# Side-chain requirements of a minibinder against an anti-sigma factor antagonist

A helical glycine, leaving an opening among its bulkier neighbours, was the most distinctive residue of the site studied on the anti-sigma factor antagonist of an Acidobacteriota bacterium. All structures and outcomes described here were computational predictions rather than laboratory measurements.

Target sequence: MNSTDASLPRLRLRVGAKEDATVVECSGRLTADVAAILRNEVRDLIPRSKRIIIDLTDLTHMDSSGLGVLVGLYVSARRASCELRLVNLNKQVRELLGMTNLLSVFEACGEYFIKMP

Starting binder sequence: QFDVDDFDQKSWKYFFRAFREFTERFRRTGDRALLRRHIRKIRRKLGPSAAELAAELQELLVEALQ

Here is the predicted structure of the unmutated complex.
């Protein structure tokens, strides 16, 4: 899906709760021009949450800046003893994590990129 | 002056390429001098905030290899 339609925000977030986790649903593009939106939203949630799930099901594009935000949030959450998980990774996101050697590092740390219905 | 929150795409590409190269060498050799060399390289090219993030990722790698 091309997300160049000016009537739609390029990145859209929906924040909800599920059991003891805060769920952040990401739709559209996680790219340099909008990655700060995700960073700021999740950074504010970290001190108030035991668990955060970032749901990437409807993410259509991601670049290195988007990856930088996700990595920074992951590290920040771990330092704050907040469990942050990425779920529903598509092929492009998994390939980017693999190409940077991050996939194997996170898997060795016990991260399971599960699919959630 | 330079903040990771404001990094452009090229800076992030450099960051992740450097991390990949560091991990490949470190896993193969176990040479702990590579840890400091990687951080100095990132700090010189991208500044202290990027070096801090790289150090956090190094901690994850080291912990995972225990």
């Amino acid at each position: 899906m091309n997300s160049t339609d000016a009537s739609l925000p390029r990145l859209r977030l929906r924040v909800g709760a599920k059991e003891d986790a805060t769920v952040v649903e990401c739709s559209g593009r996680l790219t340099a021009d909008v990655a700060a939106i995700l960073r700021n939203e999740v950074r504010d949630l970290i001190p108030r949450s035991k668990r955060i799930i970032i749901d990437l099901t409807d993410l259509t594009h991601m670049d290195s800046s988007g990856l930088g935000v996700l990595v920074g949030l992951y590290v920040s959450a771990r330092r704050a003893s907040c469990e942050l998980r990425l779920v529903n990774l598509n092929k492009q996101v998994r390939e980017l994590l693999g190409m940077t050697n991050l996939l194997s590092v996170f898997e060795a740390c016990g991260e399971y990129f599960i699919k959630m219905p | 002056q330079f903040d990771v929150d404001d990094f452009d795409q090229k800076s992030w590409k450099y960051f992740f390429r450097a991390f990949r190269e560091f991990t490949e060498r470190f896993r193969r050799t176990g040479d702990r001098a590579l840890l400091r060399r990687h951080i100095r390289k990132i700090r010189r090219k991208l500044g202290p905030s990027a070096a801090e993030l790289a150090a956090e990722l190094q901690e994850l790698l080291v912990e995972a290899l225990q």

The 66-residue binder covered that glycine, target Gly68, with Trp12 and Phe16 of its first helix. Its third helix lay along target Val71, Tyr74, Val75, Arg78 and Arg79. Each variant was made by mutating the running best, initially the starting binder, and was compared with it.

(1) The variant p.Asp8Gly + p.Glu24Asp + p.Leu61Asn was predicted to be harmless, but offered no gain and was not kept. Binder positions 8, in a loop, and 24, on the first helix, remained peripheral. On the third helix, Asn61 hydrogen-bonded to target Ser104 and rested against Val105, a gain perhaps offset by the lost bond between binder Thr23 and target Asn101.

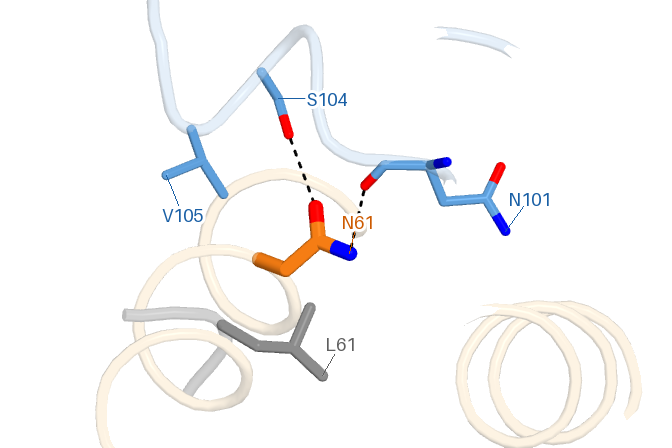
The p.Leu61Asn mutation, with the old side chain in gray, the new one in orange, and target Asn101, Ser104 and Val105 in blue. Throughout, dashed lines are the polar contacts of just the one model drawn; some don't hold up in repeat predictions, and the text doesn't count them.

(2) Combining p.Trp12Ser + p.Leu57Phe was predicted to be very harmful. Binder Trp12 had covered target Ser64, Ser65 and Gly68, while Leu57, on the third helix, had met target Val71 and Leu102. The variant could not be placed reliably, so lost aromatic surface could not be distinguished from possible crowding.

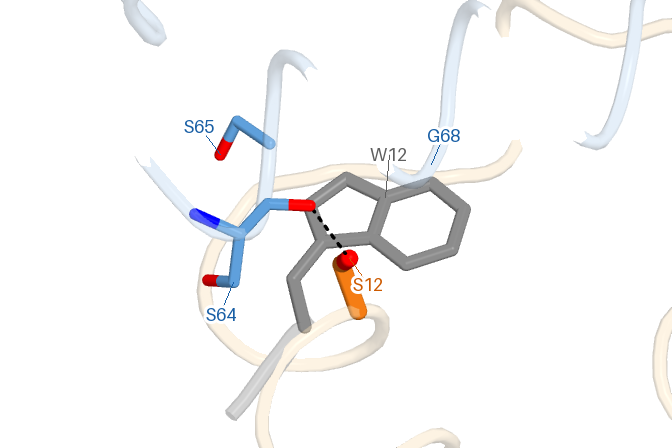
The p.Trp12Ser mutation with target Ser64, Ser65 and Gly68.

(3) The pair p.Trp12Ser + p.Arg20Ile came out far behind in the prediction. Binder Ser12 hydrogen-bonded to target Ser64 and Ser65 but no longer covered Gly68, which binder Phe7 now contacted. Further along the first helix, Ile20 lacked the arginine's bond to the backbone of target Met99. The new polar contacts apparently could not repay these losses.

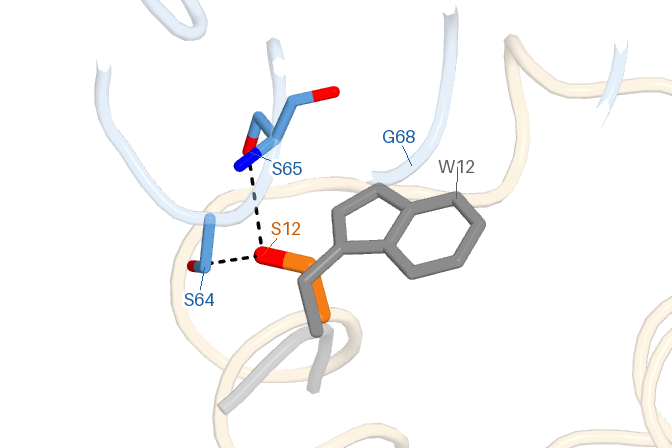
Target Ser64, Ser65 and Gly68 around p.Trp12Ser.

(4) With p.Phe7Leu + p.Arg20Ile + p.Glu52Ser, the prediction was about level, and the running best stood. Binder loop position 7 had no consistent contact, Ile20 retained packing against target Met99 and Thr100, and Ser52 replaced a third-helix salt bridge to target Arg79 with a hydrogen bond. Tolerance of Ile20 here suggested that losing the tryptophan had caused the previous decline.

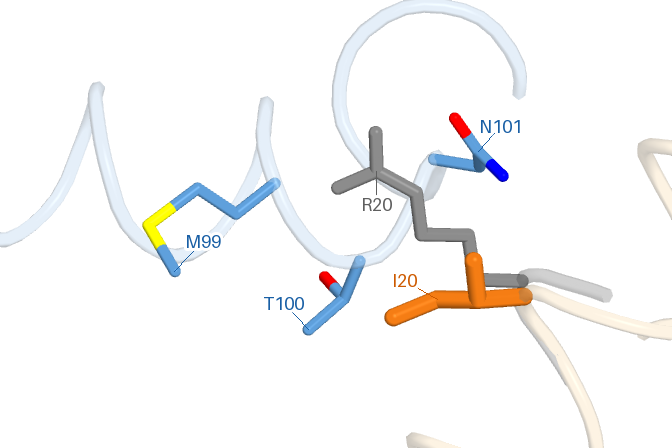
The p.Arg20Ile mutation beside target Met99, Thr100 and Asn101.

(5) The prediction put p.Gln9Asn + p.Phe16Gly + p.Glu52Asp far behind. Binder Phe16 had filled a largely nonpolar hollow formed by target Leu67, Gly68, Val71, Thr100 and Leu102. In the variant, the binder shifted and all three mutated residues only grazed the target. Glycine, which has no side chain and favors helices poorly, was the likeliest cause.

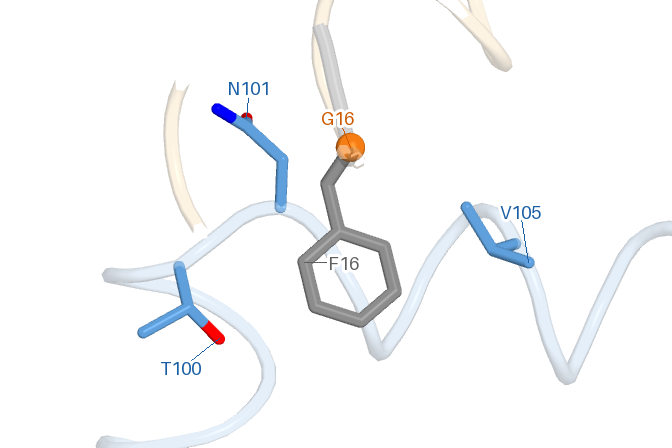
The p.Phe16Gly mutation near target Thr100, Asn101 and Val105, with the old binder superimposed on the new pose.

(6) The variant p.Gln9Asn + p.Lys13Glu was predicted to be helpful and became the running best. On the first helix, Gln9 had leaned against target Asp63, whereas the shorter Asn9 hydrogen-bonded to both the backbone and side chain of target Ser65. Binder position 13 remained marginal. The better-placed amide offered a plausible explanation, although the charge reversal could also have contributed.

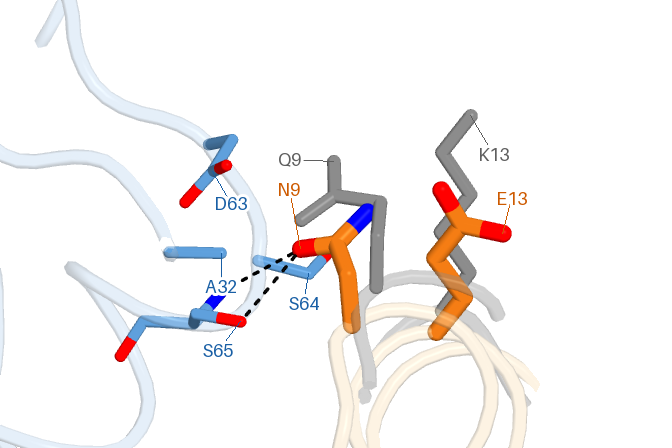
The p.Gln9Asn + p.Lys13Glu mutations with target Asp63, Ser64 and Ser65.

(7) Introducing p.Asn9Ser + p.Trp12Gln left the design far behind in the prediction. Binder Ser9 lost hold of target Ser65, while Gln12 hydrogen-bonded to target Ser64 and Ser65. As with serine at position 12, polar bonds seemed a poor substitute for a broad ring over the target's glycine.

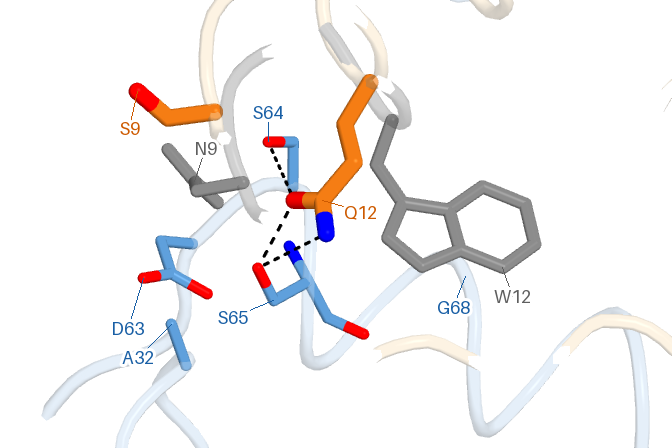
The p.Asn9Ser + p.Trp12Gln mutations with target Asp63, Ser64, Ser65 and Gly68.

(8) The pair p.Leu53Ala + p.Leu60Asn was predicted to be strongly harmful. On the third helix, Ala53 scarcely reached target Val71 and Val75, and Asn60 exchanged packing against target Tyr74, Arg78 and Val105 for a hydrogen bond to the tyrosine. Both mutations removed nonpolar contact, probably the source of the decline.

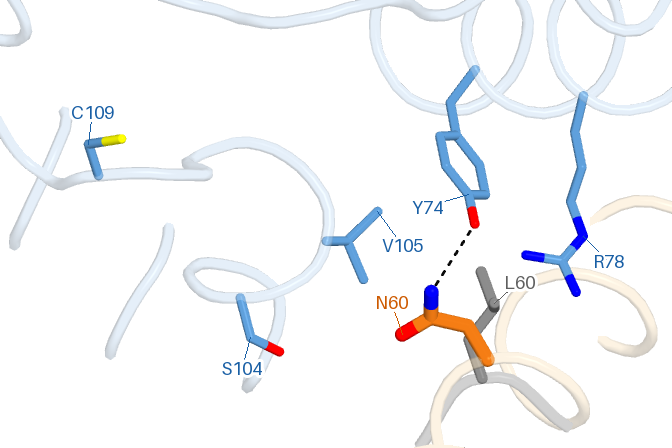
Target Tyr74, Arg78 and Val105 around p.Leu60Asn.

(9) In the prediction, p.Phe16Met + p.Arg20Asp + p.Leu57Ile came out far behind. The binder's flexible Met16 missed target Gly68 and Val71, and Asp20 bonded to target Asn101 instead of Met99. Binder Ile57 kept the leucine's partners, which pointed toward the first-helix mutations, although salt bridges to target Arg43 and Arg79 also disappeared.

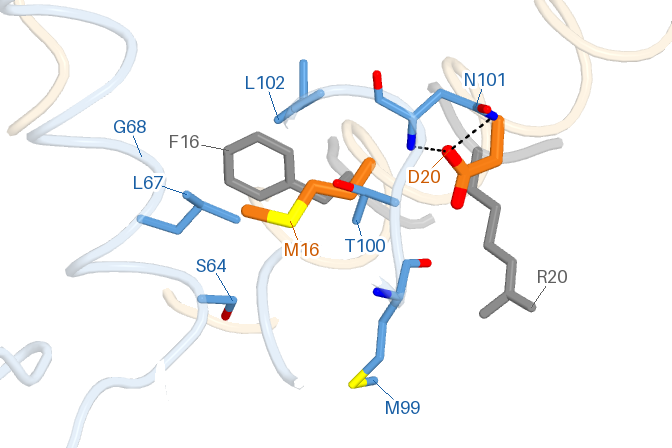
The p.Phe16Met + p.Arg20Asp mutations with target Leu67, Gly68, Met99 and Asn101.

(10) The combination p.Asp8Glu + p.Phe16Tyr + p.Arg20Glu was predicted to be very harmful. Binder Tyr16 hydrogen-bonded to the backbone of target Ser64 and Gly68 but lost packing against Gly68 and Val71, suggesting that its hydroxyl displaced the ring. Binder Glu20 also gave up the bond to target Met99, while Glu8 stayed peripheral in the binder's loop.

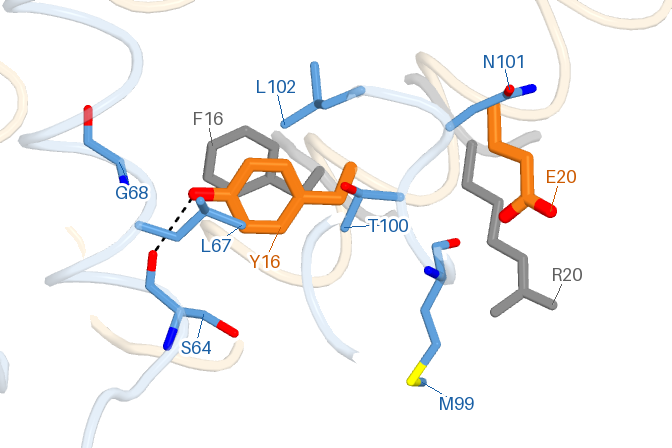
The p.Phe16Tyr + p.Arg20Glu mutations with target Ser64, Gly68, Met99 and Leu102.

(11) With p.Asp8Leu + p.Phe19Gln, the design fell far behind in the prediction, and no dependable binding arrangement emerged. On the first helix, Phe19 had rested against target Leu102. Since binder position 8 had accepted glycine, losing this hydrophobic ring was the more plausible cause, though the contacts could not confirm it.

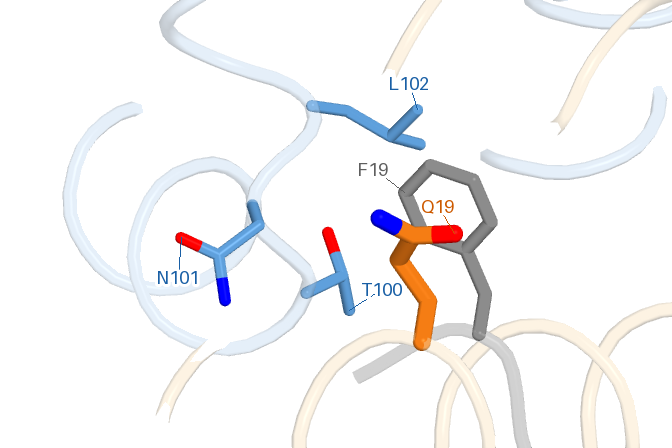
The p.Phe19Gln mutation with target Thr100, Asn101 and Leu102.

(12) The pair p.Thr23Ser + p.Glu56Asp came out ahead in the prediction and was carried forward. On the first helix, Ser23 hydrogen-bonded to target Asn101, where threonine in the running best had only packed. On the third, Asp56 kept the contact with target Val75 and the salt bridge to Arg79, although binder Glu52 lost its own bridge. Smaller polar groups may have fitted these edges better, but neither was tested alone.

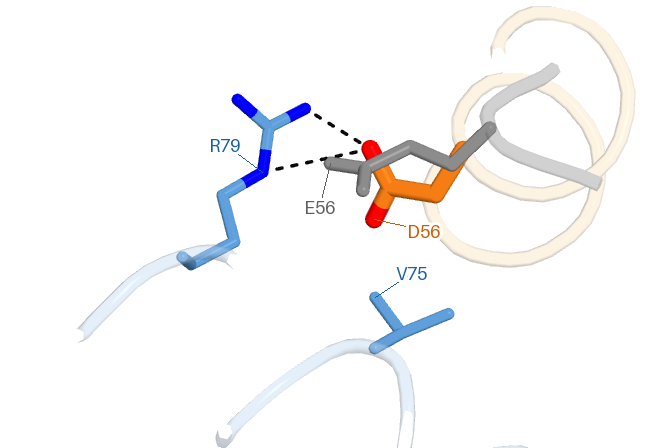
Target Val75 and Arg79 beside p.Glu56Asp.

(13) The variant p.Phe16Leu + p.Arg27Leu was predicted to be severely harmful. Binder Leu16 retained target Leu67 and Thr100 but lost Gly68, Val71 and Leu102, implying that hydrophobicity alone did not fill the hollow. The first helix also lost the hydrogen bond from its Arg27 to target Ser104.

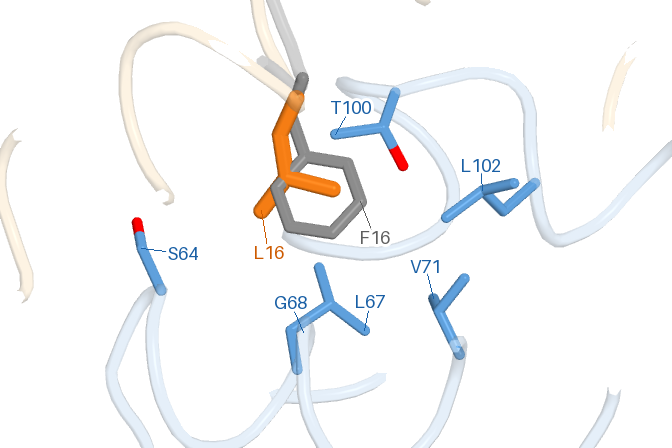
The p.Phe16Leu mutation among target Leu67, Gly68, Val71, Thr100 and Leu102.

(14) The prediction placed p.Arg27Lys + p.Leu53Glu + p.Leu61Gln behind the running best. Binder Lys27 lost the bond to target Ser104, while binder Gln61 formed one. Glu53 traded packing against target Val75 for a bond to the backbone of Gly72, and bringing a charge onto this nonpolar patch was probably costly.

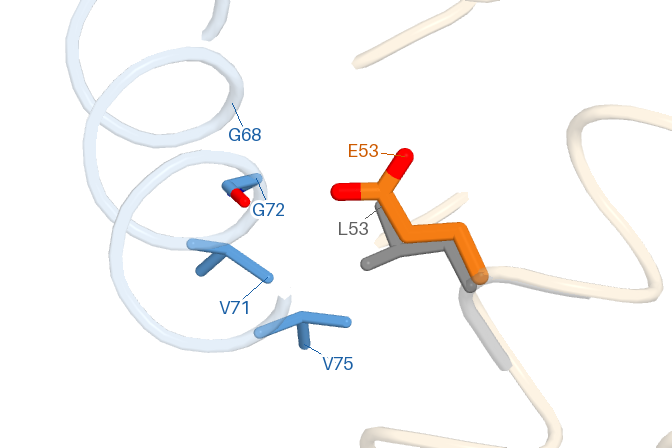
The p.Leu53Glu mutation with target Val71, Gly72 and Val75.

(15) Combining p.Glu24Asp + p.Leu60Ile + p.Leu61Phe was predicted to be helpful, and all three mutations were retained. Binder Asp24 gained a hydrogen bond to target Asn101. Ile60 kept target Tyr74 and Arg78 while exchanging Phe106 and Cys109 for Val105, against which binder Phe61 also settled. Since Asp24 had brought no evident gain in variant 1, fuller coverage of the valine was an attractive, though unproven, explanation.

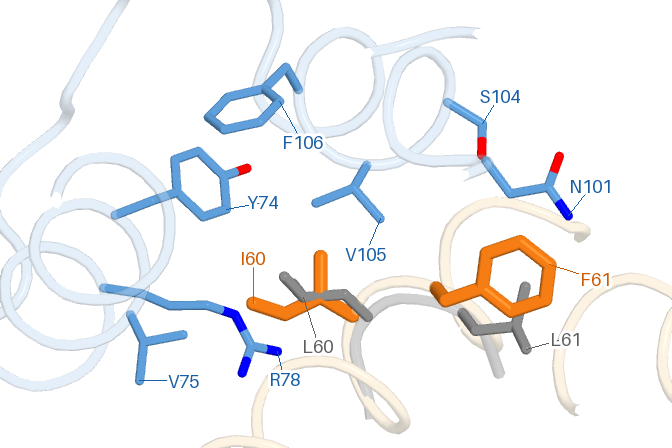
The p.Leu60Ile + p.Leu61Phe mutations with target Tyr74, Arg78, Val105 and Phe106.

(16) The pair p.Phe16Tyr + p.Arg20Phe came out far behind in the prediction. Binder Tyr16 again traded packing against target Gly68 and Val71 for backbone hydrogen bonds. Phe20 could not bond to target Met99, and binder Asp24 lost its bond to target Asn101. The repeated pattern implicated tyrosine, although position 20 had changed on both occasions.

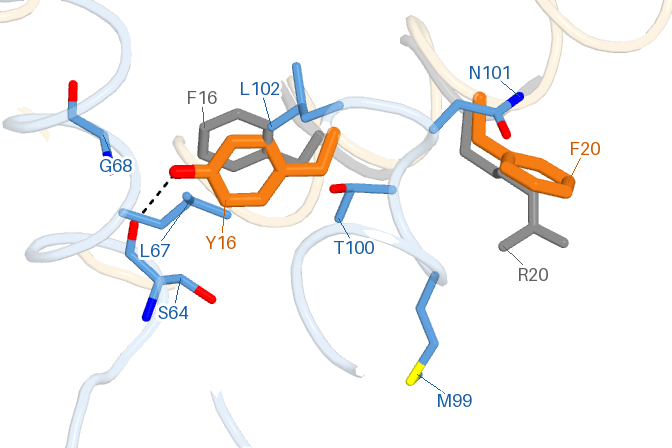
The p.Phe16Tyr + p.Arg20Phe mutations with target Ser64, Gly68, Met99 and Asn101.

The best design overall was variant 15, which carried p.Gln9Asn + p.Lys13Glu + p.Thr23Ser + p.Glu24Asp + p.Glu56Asp + p.Leu60Ile + p.Leu61Phe. It came out far ahead of the starting binder, with a confidently predicted interface.

Final binder sequence: QFDVDDFDNKSWEYFFRAFREFSDRFRRTGDRALLRRHIRKIRRKLGPSAAELAADLQEIFVEALQ

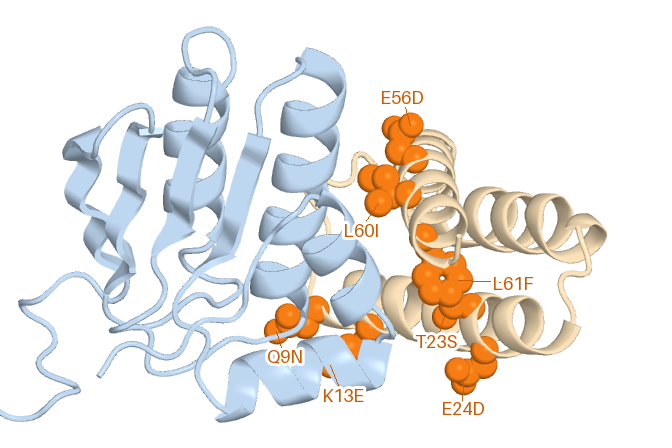
The final complex, with the target in pale blue, the binder in pale orange and side chains differing from the start as orange spheres.

Taken together, the predictions favored an aromatic core on the binder's first helix: Trp12 over target Ser64, Ser65 and Gly68, Phe16 in the adjoining hollow, and Phe19 against target Leu102. On the third helix they favored hydrophobic side chains at positions 53, 57, 60 and 61, covering target Val71, Tyr74, Val75 and Val105. Short polar residues suited the rim, with binder Asn9 facing target Ser65, Ser23 and Asp24 facing target Asn101, and Asp56 facing target Arg79. Binder Asp5 paired with target Arg39 and Arg43 but was never varied.

The predictions disfavored variants with polar replacements at binder positions 12, 19, 53 or 60, and every variant that replaced Phe16, even with tyrosine. Designs fared best when hydrogen bonds were added around the nonpolar core, and poorly when those bonds took the place of its packing.